Let's begin with a nanobody of 119 residues and its target, MutT, a NUDIX-family 8-oxo-dGTP pyrophosphatase from Flavobacteriaceae. Every structure and binding outcome here comes from a model, and none is measured.

Target: MKTLHIASVAIINPNKELLLVCKKNSEFYQLTGGKMQNGENDIETIIREAKEEIGLEIQPHQLTFLGSHQTKAVNEHNTMVHGYVYWLHLPYFFEPVIANEIDKFVWMNKNNYQEYSWAHLAKELVQPKWLSL

Starting nanobody: QVQLVESGGGLVQAGGSLRLSCTASGRISDDYALAWFRQAPGKEREFLATVIWSTGRTYYMDSVKGRFTISRDKGKNTVYLQMDSLKPEDTAVYYCTAYNRRRPEPLYWGQGTQVTVSS

Here is the predicted structure of the unmutated complex.
């Protein structure tokens, strides 16, 4: 059993919609984020990944800790994910410029969220907190 | 620096319509969006709608979707807010703002224009 340590951001727009992204060749929607690299802390990882995946330039003070969670990876056998997740509440509507390995995105709302397959970290940690917003 | 000037506010009867304008004094980069906020007495500023400067694509708060329409005219360096089916609850100072859509800040603000909807 191996454990991946990742940092992710739950991005909320002014309508309280949650941004999830989907990688090429996956059906699971996940938070923007990824593995920590080169001595990065979790905030530094989120800033790098958001720019690479969706073209958003986040500042550290805009992030608020949401929580941490350990669950099974959806895309890897015998792999646990230990995720560190932050909130980002945007004061405006944002259009993702998807890049890197990201194929598509969705703004989840209370009417559509059940139509999609959520990665375990997003579903188990973030979805209940997002629904209570 | 971009300076924004709102106009078109005034007194209007409930059910009526009003069109606000916001003219920018400087060049607006294609990385920017322009938006309308409002602030009623005793309340926090409320985001209403935005338009992406480069594409003209629009986004609305659910509370105003269907009644308010945002648009822009790049040639006149101007963004508009068409407000239809106005209610007394729409009474507020309306602000135009500009922001870089790739960075959550900074925002540039206009001075505001008063809209009063009487019953």
């Amino acid at each position: 059993m191996k454990t991946l340590h990742i940092a992710s951001v739950a991005i909320i727009n002014p309508n309280k919609e949650l941004l999830l992204v989907c990688k090429k060749n996956s059906e699971f929607y996940q938070l923007t984020g990824g593995k920590m690299q080169n001595g990065e802390n979790d905030i530094e990882t989120i800033i790098r990944e958001a720019k690479e995946e969706i073209g958003l330039e986040i500042q550290p003070h805009q992030l608020t800790f949401l929580g941490s969670h350990q669950t099974k990876a959806v895309n890897e056998h015998n792999t646990m994910v230990h995720g560190y997740v932050y909130w980002l509440h945007l004061p405006y509507f944002f259009e993702p410029v998807i890049a890197n390995e990201i194929d598509k995105f969705v703004w989840m709302n209370k009417n559509n969220y059940q139509e999609y397959s959520w990665a375990h970290l997003a579903k188990e940690l973030v979805q209940p907190k997002w629904l209570s917003l | 620096q971009v300076q924004l000037v709102e106009s078109g506010g005034g007194l209007v009867q409930a059910g009526g319509s009003l069109r606000l304008s916001c003219t920018a004094s400087g060049r607006i980069s294609d990385d920017y969006a322009l938006a309308w906020f409002r602030q009623a007495p005793g309340k926090e500023r409320e985001f209403l709608a935005t338009v992406i400067w480069s594409t003209g694509r629009t986004y609305y708060m659910d509370s105003v979707k269907g009644r308010f329409t945002i648009s822009r005219d790049k040639g006149k360096n101007t963004v508009y807010l068409q407000m239809d089916s106005l209610k007394p609850e729409d009474t507020a100072v309306y602000y135009c703002t500009a922001y870089n859509r790739r960075r959550p800040e900074p925002l540039y603000w206009g001075q505001g224009t008063q809209v009063t909807v009487s019953s």

We number each chain sequentially, without an antibody scheme. The binder sits mostly on loops. Its framework Phe47 and Met61 and its CDR2 Thr50 and Tyr59 gather around the target's Phe93, while its Arg57 and Tyr59 reach the target's Glu95. CDR3 covers the target's Tyr92, Glu57 and Gln62. We make each change in the template, meaning the best design so far.

## Trial 1: R57Y and R101A

R57Y and R101A, placed in the template, leave predicted binding about where it is. Tyrosine at CDR2 position 57 still rests against the target's Glu95 but gives up arginine's salt bridge. Position 101, in CDR3, only grazes the target either way. The salt bridge seems dispensable in this pairing.

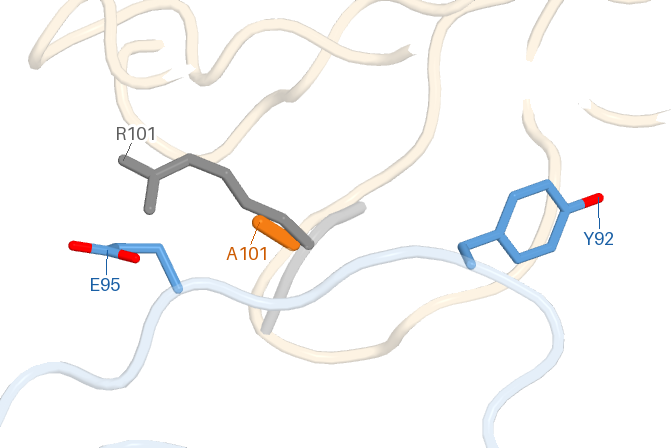
R101A near the target's Tyr92 and Glu95, with the old side chain gray, the new one orange and target residues blue. These views use one predicted model apiece and draw its polar contacts as dashes; the text follows the consensus of the predictions, so the two can differ.

## Trial 2: R101F

Once R101F is made, the modelled interaction is essentially preserved. The new ring lies against the target's Phe94 and Glu95, while the binder's Pro104 loses the target's Leu90. Gain and loss may cancel.

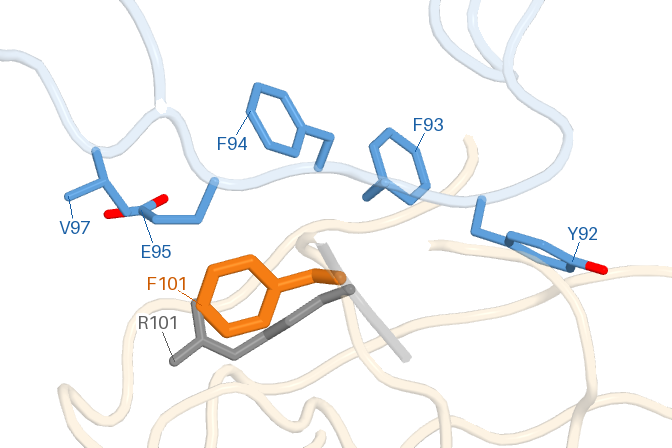
R101F with the target's Phe94, Glu95 and neighbors.

## Trial 3: Y99W

After Y99W, the binder shows a large loss in predicted affinity. In CDR3, Tyr99 leans on the target's Tyr92 and hydrogen-bonds to its Phe93 backbone. With tryptophan, no reliable pose emerges, perhaps because the double ring is too bulky.

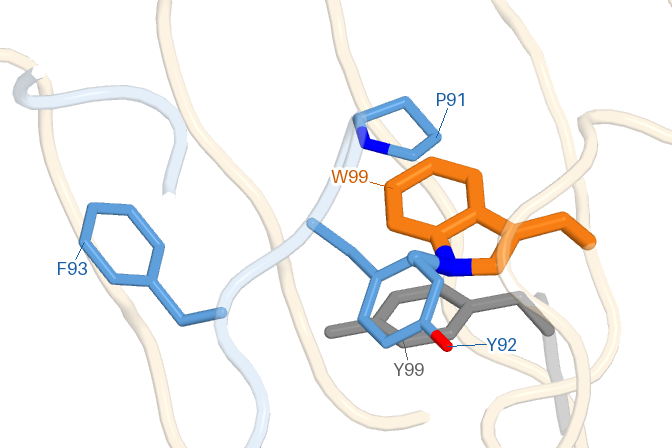
Y99W with the target's Pro91, Tyr92 and Phe93.

## Trial 4: Y99R and R101K

Y99R and R101K shift computed binding very unfavorably. Yet Arg99 keeps tyrosine's contacts, and Lys101 merely brushes the target. The binder's Arg102 trades its backbone bond with the target's Glu57 for contact with Gly55, and the binder's Pro104 leaves the target's Leu90. A long, charged residue at 99 may unsettle CDR3, though we cannot separate the changes.

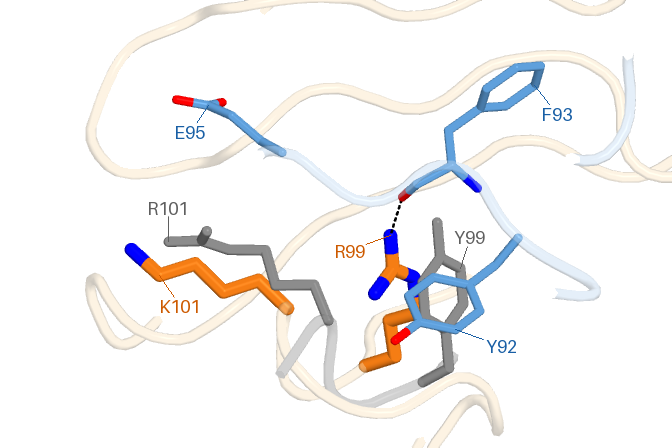
Y99R and R101K with the target's Tyr92, Phe93 and Glu95.

## Trial 5: Y59F and R101S

Once Y59F and R101S are made, the predicted interaction is undermined. Phe59 still meets the target's Phe93 but lacks the hydroxyl that bonds to its Glu95. Ser101 remains peripheral, so the missing hydroxyl is the likelier cause.

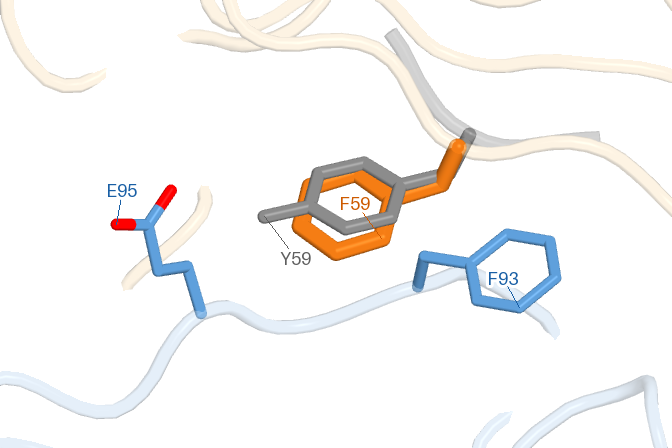
Y59F with the target's Phe93 and Glu95.

## Trial 6: I52H and Y59W

After I52H and Y59W, the binder is expected to lose affinity. CDR2 position 52 only skims the target's Glu95, before and after. Trp59 covers the target's Phe93 and Glu95 without tyrosine's hydrogen bond, again hinting that a ring alone is insufficient.

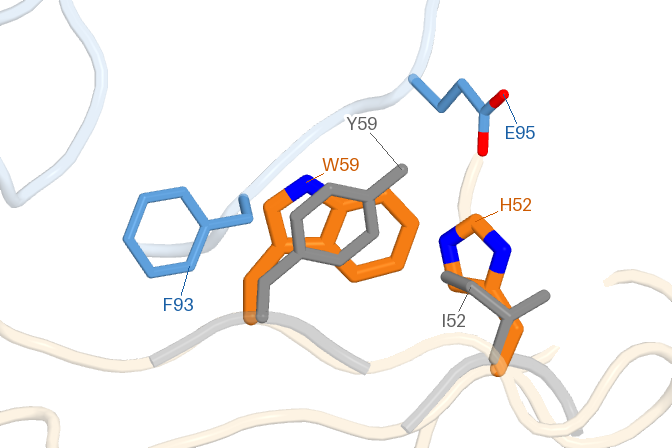
I52H and Y59W with the target's Phe93 and Glu95.

## Trial 7: Y99H and N100H

Y99H and N100H shift predicted binding favorably, and both carry forward into a new template. His99 stays against the target's Tyr92 but drops the bond to its Phe93 backbone. His100, like the asparagine, hardly reaches that tyrosine. The contacts don't explain the gain, though a compact ring may fit position 99 better than tryptophan or arginine.

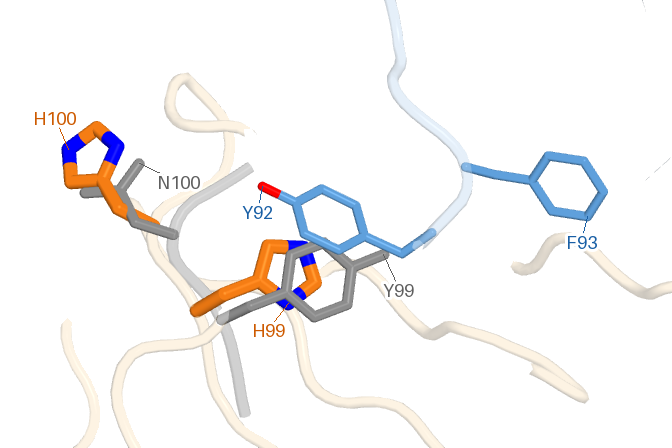
Y99H and N100H with the target's Tyr92 and Phe93.

## Trial 8: Y59D and P106D

Once Y59D and P106D are made, the modelled interaction is severely weakened. Asp59 still touches the target's Phe93 but abandons its Glu95, which a like charge could repel. CDR3 position 106 has no steady contact either way. The binder's Arg103 also loses its salt bridge to the target's Glu57.

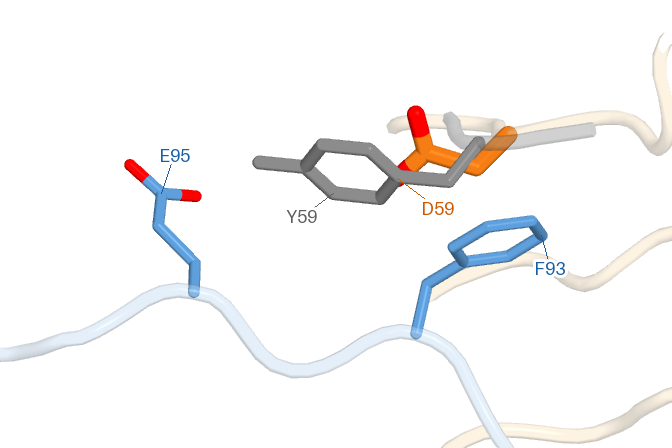
Y59D with the target's Phe93 and Glu95.

## Trial 9: I52S

After I52S, predicted affinity falls far below the template's. Isoleucine only grazes the target's Glu95, and serine makes no lasting contact. Farther off, the binder's Pro104 loses the target's Leu56 and Leu90. Isoleucine's hydrophobic bulk may therefore support the binder's own loops.

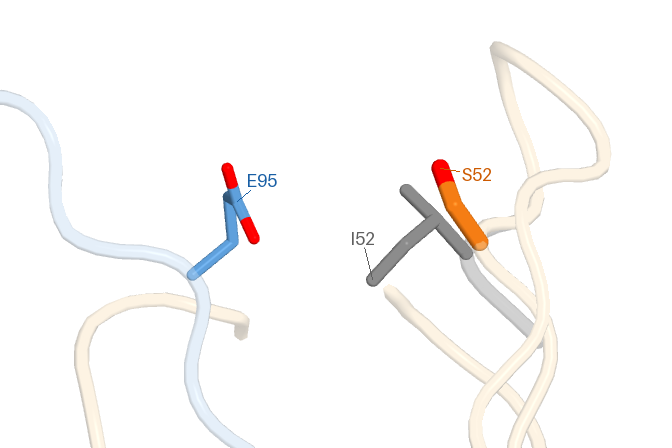
I52S with the target's Glu95.

## Trial 10: R101K and E105R

R101K and E105R leave computed binding roughly unchanged. In this template, Arg101 forms a salt bridge with the target's Glu95, which lysine gives up. At CDR3 position 105, arginine exchanges glutamate's hydrogen bonds to the target's His61 and Gln62 for contact with its Pro91. This edge appears tolerant.

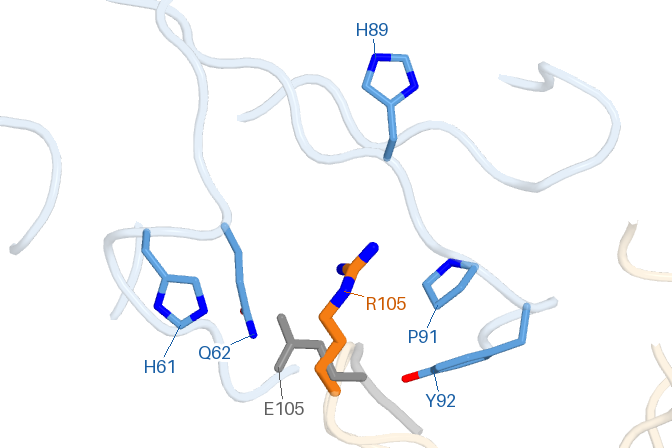
E105R with the target's His61, Gln62 and Pro91.

## Trial 11: T50I and P106K

Once T50I and P106K are made, the predicted interaction is greatly undermined. Thr50 is now barely in reach of the target's Phe93, whereas isoleucine presses on both that residue and Tyr92. Lys106 stays clear of the target, and CDR3 loses hydrogen bonds to the target's Tyr92 and His61. Crowding at 50 or losing proline's rigidity could be responsible.

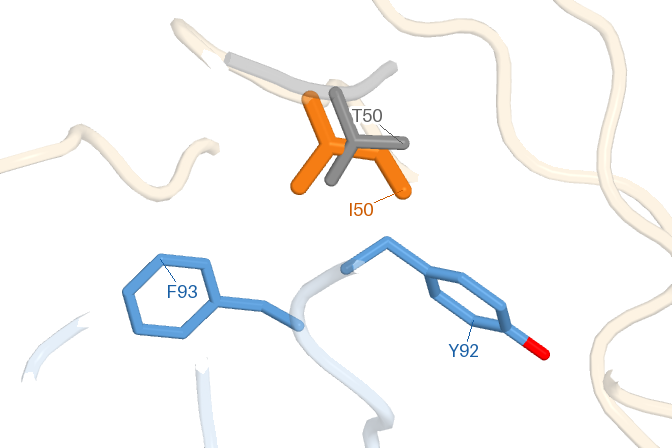
T50I with the target's Tyr92 and Phe93.

## Trial 12: T50D and P104M

After T50D and P104M, the binder shows a predicted gain in affinity, and this becomes our template. Asp50 lies against the target's Phe93 and hydrogen-bonds to its backbone. Methionine gives up proline's contacts with the target's Leu56 and Gln62, keeps Leu90, and reaches Tyr92 and Phe94. The binder's Phe37 and Ile52 also settle onto the target. A flexible hydrophobic chain plausibly suits those aromatic rings, but either change could drive the gain.

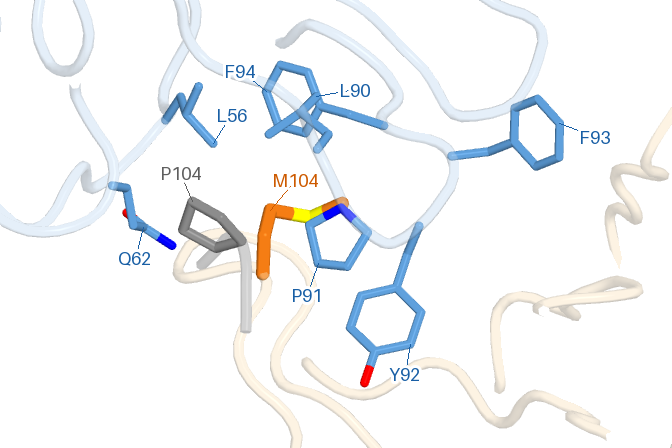
P104M with the target's Leu90, Tyr92, Phe94 and neighbors.

## Trial 13: Y59Q

Y59Q, placed in the template, shifts modelled binding unfavorably. Glutamine keeps the target's Phe93, but both it and the binder's Ile52 lose the target's Glu95. Every replacement at 59 has lacked that hydrogen bond, suggesting that tyrosine's reach and hydroxyl work together.

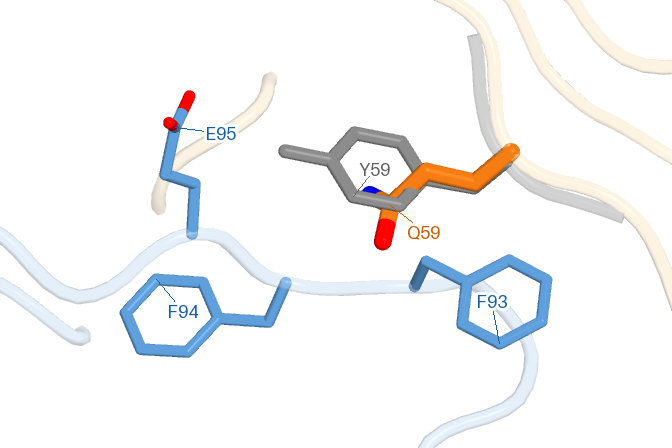
Y59Q with the target's Phe93, Phe94 and Glu95.

## Trial 14: D50N and R57F

Once D50N and R57F are made, the computed interaction weakens. Asn50 retains aspartate's contacts, but Phe57 and the binder's Ile52 come away from the target's Glu95. Since tyrosine at 57 stayed in touch and was tolerated, losing contact may matter more than losing charge. Asn50 could also contribute.

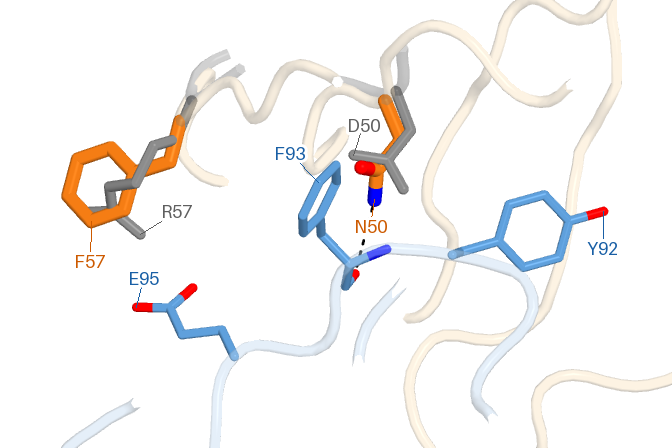
D50N and R57F with the target's Tyr92, Phe93 and Glu95.

## Trial 15: M104G

After M104G, the binder shows a steep loss in predicted affinity. Glycine makes backbone hydrogen bonds to the target's Gln62 and Tyr92, but methionine's hydrophobic packing is gone. The binder's Phe37, Asp50 and Ile52 lose packing too. This side chain seems to help seat the wider interface.

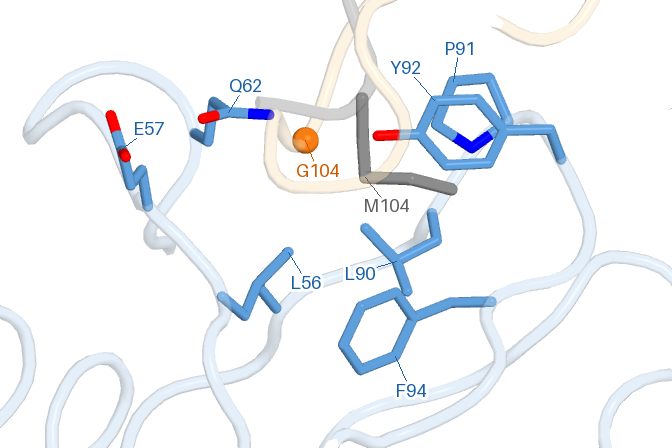
M104G with the target's Gln62, Leu90, Tyr92 and Phe94.

## Trial 16: Y32N

Y32N shifts predicted binding favorably, so it joins the template. Neither residue at this CDR1 position steadily touches the target, so the contacts offer no explanation.

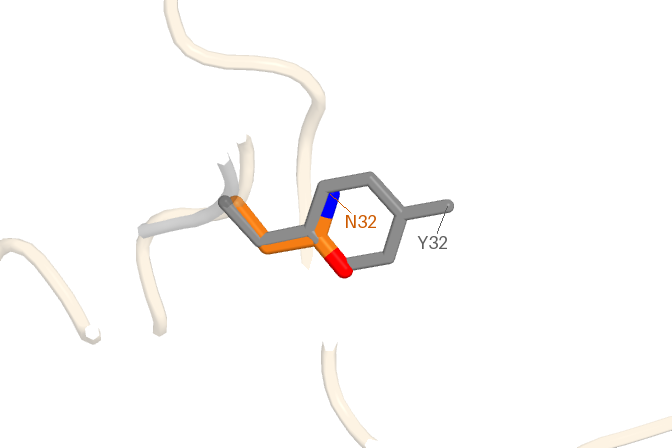
Y32N, with no target residue close enough to draw.

## Trial 17: R102K

Once R102K is made, the modelled interaction is about the same, and the template keeps arginine. Lysine in this CDR3 position retains the packing and backbone hydrogen bond with the target's Glu57 but loses the salt bridge, which apparently adds little.

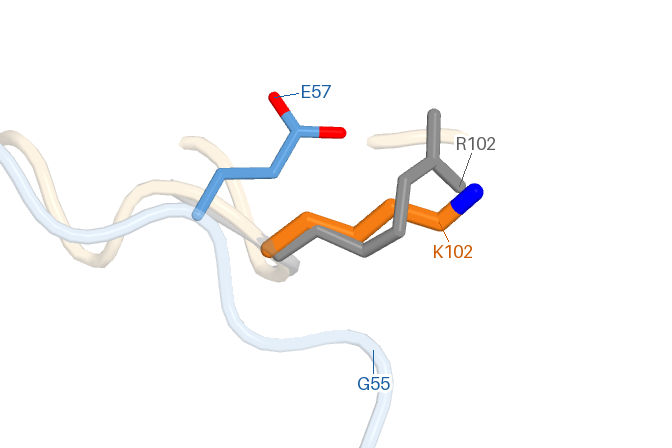
R102K with the target's Gly55 and Glu57.

## The design and its target

The best design overall comes from trial 16 and carries Y32N, T50D, Y99H, N100H and P104M. It is predicted to bind far better than the start, with a confidently modelled interface.

Final nanobody: QVQLVESGGGLVQAGGSLRLSCTASGRISDDNALAWFRQAPGKEREFLADVIWSTGRTYYMDSVKGRFTISRDKGKNTVYLQMDSLKPEDTAVYYCTAHHRRRMEPLYWGQGTQVTVSS

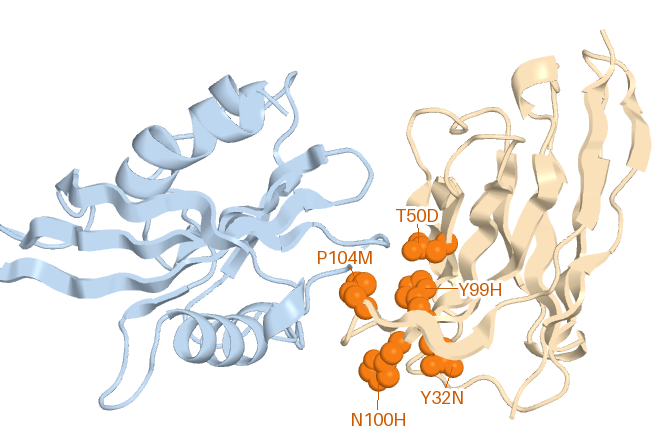
The whole final complex, with the target pale blue, the binder pale orange and side chains that differ from the start as orange spheres.

So what does this target want? The predictions favor a binder that wraps the target's loop from Pro91 to Glu95. That means tyrosine at binder position 59 to span the target's Phe93 and Glu95, and a hydrophobic side chain such as methionine at 104 against its Tyr92 and Phe94. They favor isoleucine at 52, a residue at 57 that stays on the target's Glu95, and asparagine at 32. Aspartate at 50 and histidines at 99 and 100 are favored too, though each arrives as part of a pair.

Around this core, the binder's framework Phe37, Phe47 and Met61 provide packing, its Tyr60 and Asp62 bond to the target's Asn15, and its Arg102 backbone holds the target's Glu57. Binder positions 101 and 105 look flexible in their requirements, and individual salt bridges seem to count for little.

The predictions argue against replacing the binder's Tyr59, shrinking 52 or 104, and putting tryptophan or arginine at 99. Isoleucine at 50 and a charged residue in place of Pro106 also deserve caution, although those changes, like arginine at 99, are never tested alone.